# A nanobody against a silkworm salivary peptide

The surface covered by this nanobody was a patch of β-strands and an adjoining loop, rich in aromatic side chains, on the salivary secreted peptide of Bombyx mori. All structures and binding outcomes described here were estimated by computation, and none was measured.

Target sequence: MKLILFVLAVTAVVSANEEANVKSSRRSELNLGFISFQDRLLLRRYVTRTSSSTSWSYFFWHQEPFGTRITAIRARESGISQSPTVRVFSGGVGFNTVNIEFRNAPGRGYRYQLEIWGR

Starting nanobody: QVQLQESGGGLVQAGGSLRLSCAASGTISSLYMMGWYRQAPGKERELVAGIVRGGGTFYADSVKSRFTISRDNAKNTVYLQMNSLKPEDTAVYYCAAREEEDDPDEYWGQGTQVTVSS

Residues are numbered sequentially along each chain, not by an antibody scheme. Each mutant carried one binder substitution and was compared with the incumbent, the best design up to that point.

## The binder's contacts along target W56 to W61

The first mutant, Y32L, replaced a CDR1 tyrosine that only grazed target W61. The predicted effect was a looser hold on the target. The mutant could not be placed with confidence, and so faint an original contact did little to explain the loss.

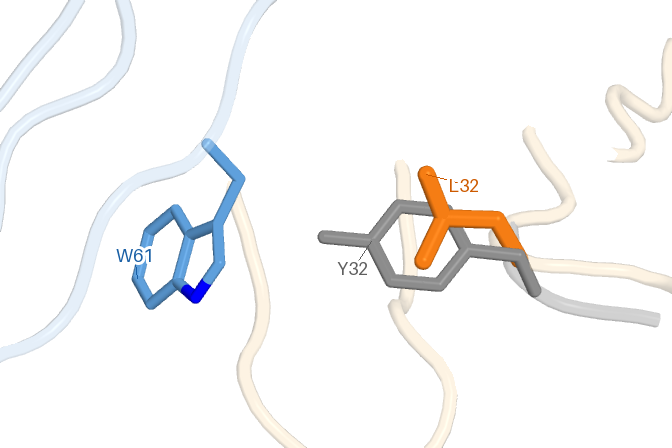
Y32L overlaid on the earlier pose beside target W61, with the old side chain in gray, the new one in orange and target residues in blue. These views use one predicted model apiece and draw its polar contacts as dashes; the text follows the consensus of the predictions, so the two can differ.

E106L exchanged a CDR3 glutamate, lying at the fringe of target W56, for a hydrophobic residue. Binding was expected to be weaker than the incumbent's. No reliable pose emerged, so there was no evidence that leucine could make use of the nearby indole ring.

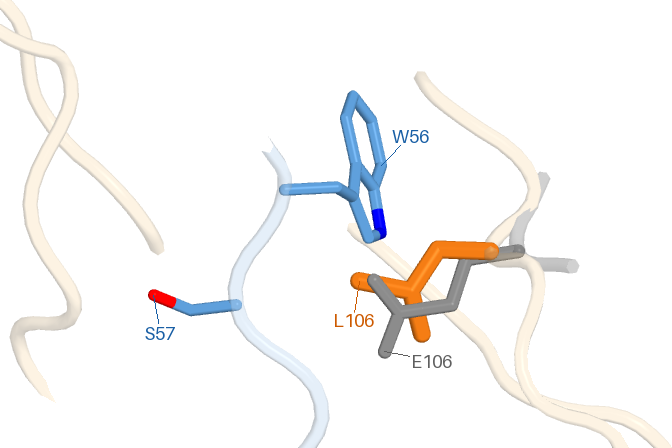
E106L overlaid on the earlier pose, with target W56 and S57.

F58W enlarged a CDR2 ring that rested against target W61, F89 and N99. Judged against the incumbent, it conferred diminished binding in the model. Its placement was uncertain, but tryptophan may have been too bulky for a space already bordered by large side chains.

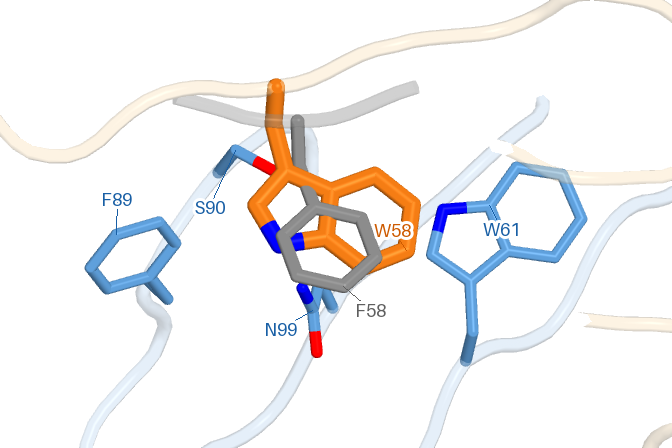
F58W with target W61, F89, S90 and N99.

R98G removed a CDR3 arginine side chain that lay against target Y58 and hydrogen-bonded to the backbone of target F59. This mutant was predicted to bind worse, and its position on the target was unresolved. Glycine could supply neither the long packing surface nor the guanidinium donor, which probably accounted for the loss.

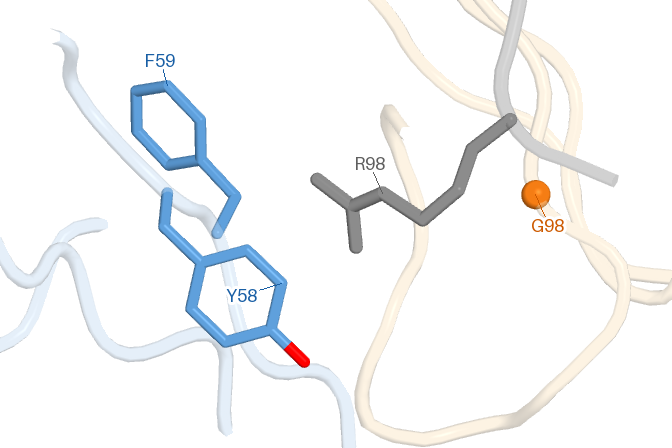
R98G with target Y58 and F59.

Y32T put a small polar residue in place of the tyrosine that brushed target W61. It was predicted to be detrimental to binding and gave no dependable pose. With both leucine and threonine falling short, the tyrosine seemed to matter more than its light contact suggested.

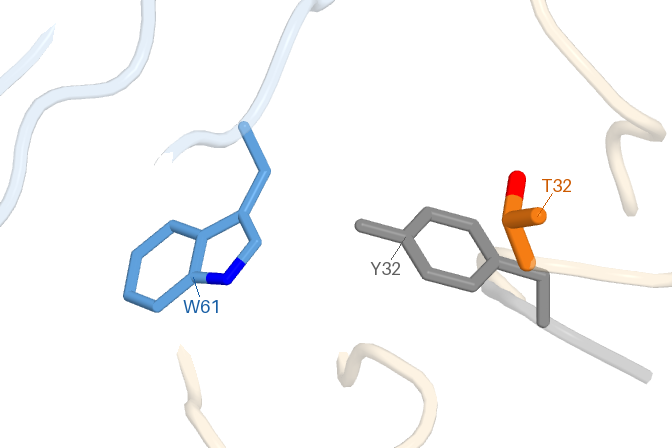
Y32T with target W61.

## CDR2 and CDR3 across the strand from target Y58 to Q63

G54S added a small side chain at a CDR2 position that had no steady contact with the target. The model expected binding to rise sharply, and this mutant became the incumbent. The serine only just reached target Q63, while binder R45 lost its packing against target W56. These contacts hardly explained so large a gain; replacing a flexible glycine may have steadied the loop.

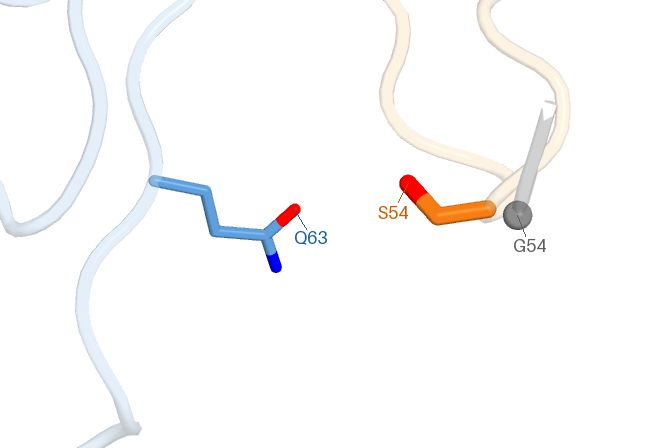
G54S with target Q63.

G56K placed a long, charged side chain on a CDR2 glycine that skimmed target W61. The computed hold on the target became much looser, and no trustworthy pose was found. The site may have lacked room, or the loop may have needed backbone angles that glycine adopts most easily.

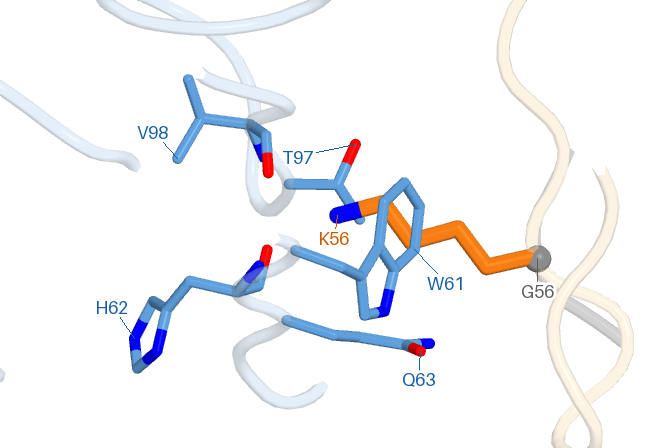
G56K overlaid on the earlier pose, with target W61, H62, Q63, T97 and V98.

R98E reversed the charge of the arginine that engaged target Y58 and the F59 backbone. Binding was expected to be far weaker than the incumbent's, and the complex could not be modelled with confidence. Glutamate is shorter than arginine and normally cannot donate a hydrogen bond, so it probably failed for much the same reason as glycine.

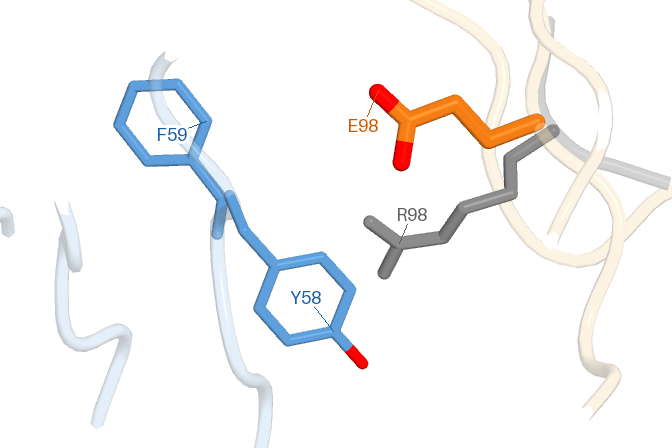
R98E overlaid on the earlier pose, with target Y58 and F59.

S54Y introduced a large aromatic ring where serine had lightly touched target Q63. It conferred improved predicted binding and was carried forward. The tyrosine itself still only grazed Q63, but binder Y32 and M33 now packed against target W61, and Y32 hydrogen-bonded to that residue's backbone. Binder F58 lost its packing against target F89, and the backbone of binder E101 lost its hydrogen bond to target Y58. The benefit therefore appeared indirect, perhaps a reseating that brought CDR1 onto the tryptophan.

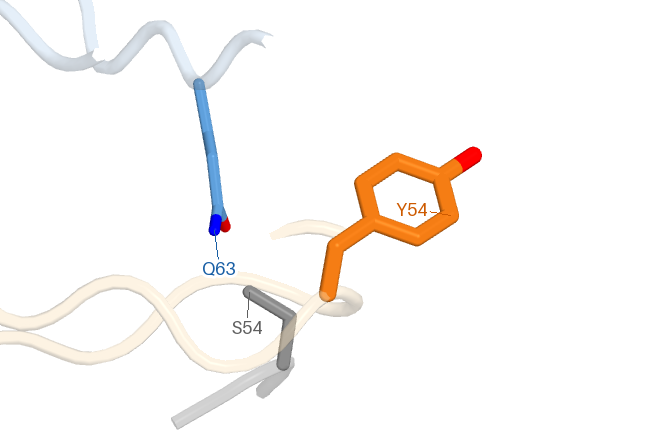
S54Y with target Q63.

I51Y replaced a CDR2 isoleucine that had only marginal contact with target W61. The mutant was predicted to bind much worse than the incumbent and had no convincing pose. This position usually points into the nanobody's own core, so tyrosine may have disturbed the base of the loop.

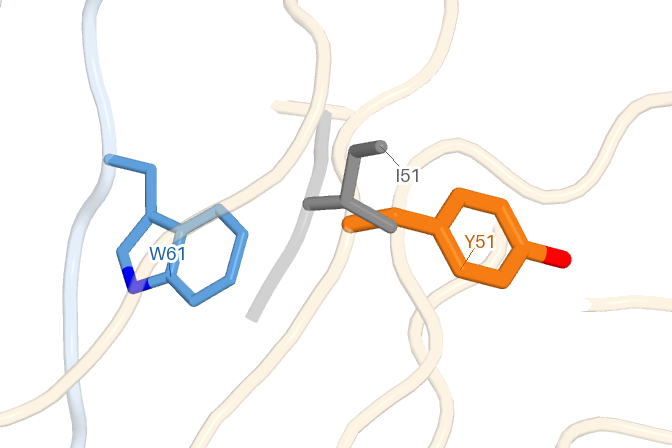
I51Y with target W61.

D103L altered a CDR3 aspartate whose backbone hydrogen-bonded to target Y58. The model rated it strongly detrimental to binding and could not settle on a pose. Leucine has the same backbone groups, so any effect on that bond was presumably indirect. The aspartate may have helped to hold CDR3 in shape.

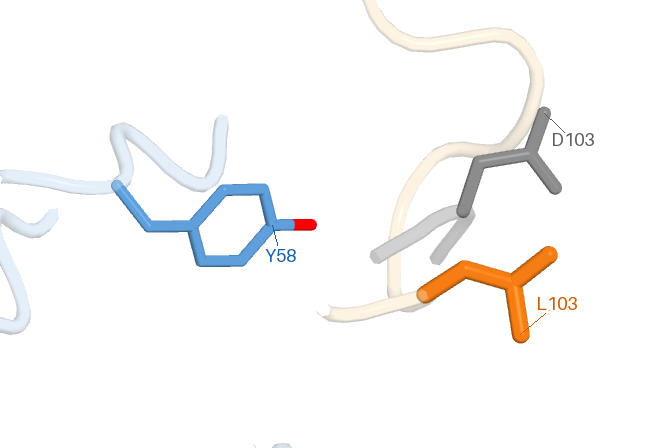
D103L with target Y58.

## The surface around target W61 and its neighboring strands

G56H changed the CDR2 glycine, whose backbone by this stage hydrogen-bonded to target Q63. The model expected binding to fall steeply, and the pose was again uncertain. Histidine and lysine differ in shape and usual charge, so their shared result pointed to a need for glycine's small size or backbone freedom.

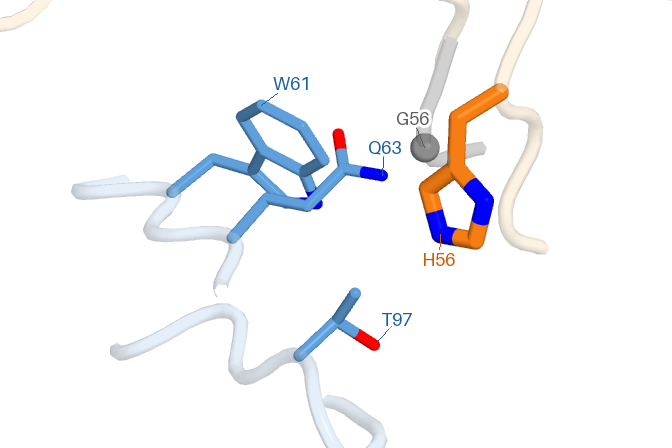
G56H with target W61, Q63 and T97.

F58G stripped away the CDR2 ring, which in the incumbent packed against target W61, T97, V98 and N99. The predicted hold was tighter, and the mutant became the new incumbent. Glycine made only glancing contact with target W61 and S90, and binder R98 lost a hydrogen bond to target Y58. No added contact explained the gain. Together with the F58W result, however, it suggested that bulk here hindered the seating of the rest of the interface.

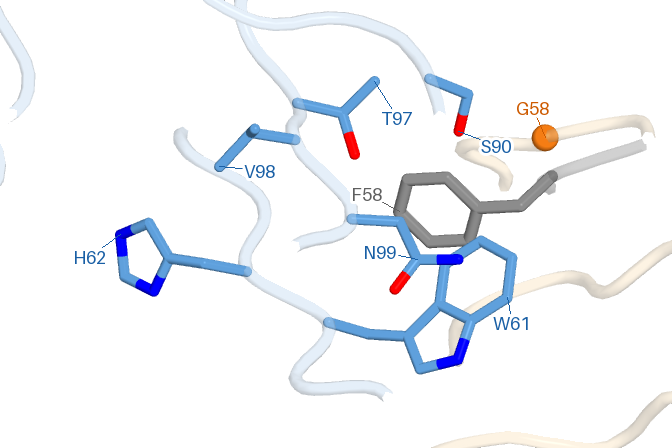
F58G with target W61, H62, S90, T97, V98 and N99.

Y59P substituted proline for a CDR2 tyrosine at the margin of target F89 and S90. Binding was expected to be far weaker than the incumbent's, and no secure placement was obtained. Proline lacks an amide hydrogen and restricts the backbone, so it may have distorted the binder strand leaving the loop.

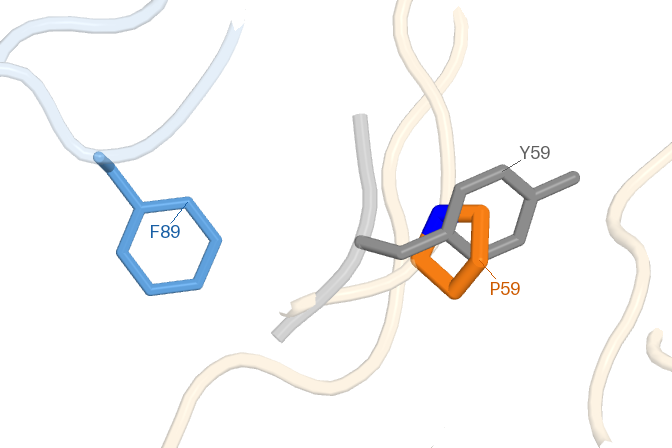
Y59P overlaid on the earlier pose, with target F89.

Y32F removed just the hydroxyl from the CDR1 tyrosine, which now packed against target W61 and hydrogen-bonded to its backbone. Judged against the incumbent, it conferred diminished predicted binding. The phenylalanine still lay against W61, and both it and binder Y54 packed against target Q63, but the hydroxyl's bond was gone. Binder L47 also lost its packing against W61, and the backbones of binder G56 and D103 lost their bonds to target Q63 and Y58, respectively. A ring alone was apparently insufficient, and the hydroxyl may have helped to align the wider interface.

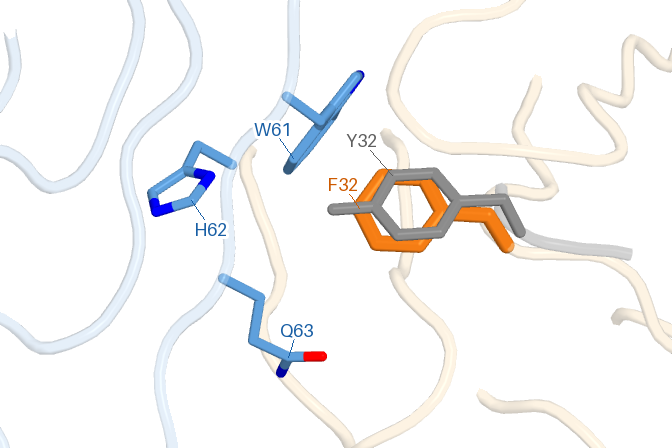
Y32F with target W61, H62 and Q63.

R98E was tested again on the current incumbent, where the arginine still packed against target Y58 and bonded to the F59 backbone. It was predicted to bind much worse. This time a pose was available: glutamate barely reached either residue, and the backbone of binder D103 lost its bond to target Y58. This supported the inference that the site needed arginine's reach and hydrogen-bond donors.

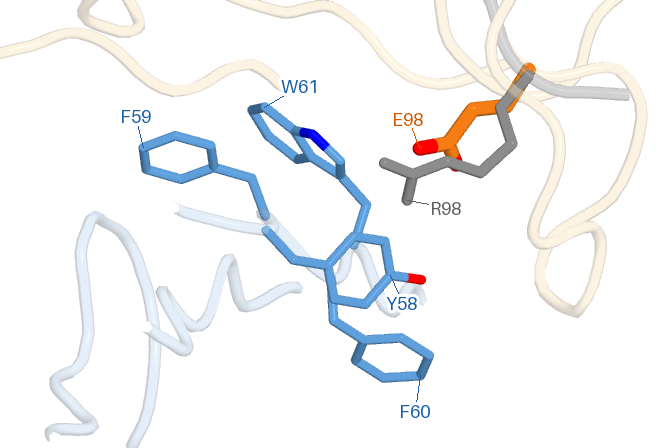
R98E with target Y58, F59, F60 and W61.

## The complete interface

The best design overall was the F58G mutant, which also carried tyrosine at position 54, reached by way of serine. It was predicted to bind far better than the starting nanobody, and its interface was modelled with confidence.

Final nanobody: QVQLQESGGGLVQAGGSLRLSCAASGTISSLYMMGWYRQAPGKERELVAGIVRYGGTGYADSVKSRFTISRDNAKNTVYLQMNSLKPEDTAVYYCAAREEEDDPDEYWGQGTQVTVSS

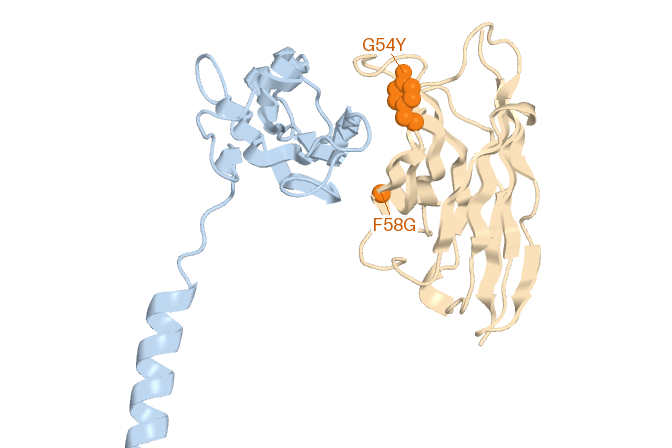
The final complex, with the target in pale blue, the binder in pale orange and side chains that differ from the start as orange spheres.

The predictions favored a binder that covered the target's exposed aromatic rings while hydrogen-bonding along the same strand. Target W61 was central, contacted by binder Y32, M33, L47 and V52. Binder R98 and the D103 backbone engaged target Y58, and R98 also bonded to the F59 backbone. The backbones of binder Y54 and G56 bonded to target Q63, while binder E101 lay against target F60 and bonded to H62. The framework added Y37 and L47 against target F59, L47 against F89, W108 against W56, and a salt bridge from E44 to target R103, although none of these framework positions was varied.

Among the residues tried, the predictions favored tyrosine at binder position 32 for its ring and hydroxyl, arginine at 98 for its length and donors, tyrosine at 54, and glycine at 56 and 58. They disfavored bulk at 56 and 58, tyrosine in place of I51, proline at 59, and leucine in place of the acidic D103 or E106. Even where the original residue scarcely touched the target, replacing it could be costly in the model, probably because the shape of the loops mattered alongside their direct contacts.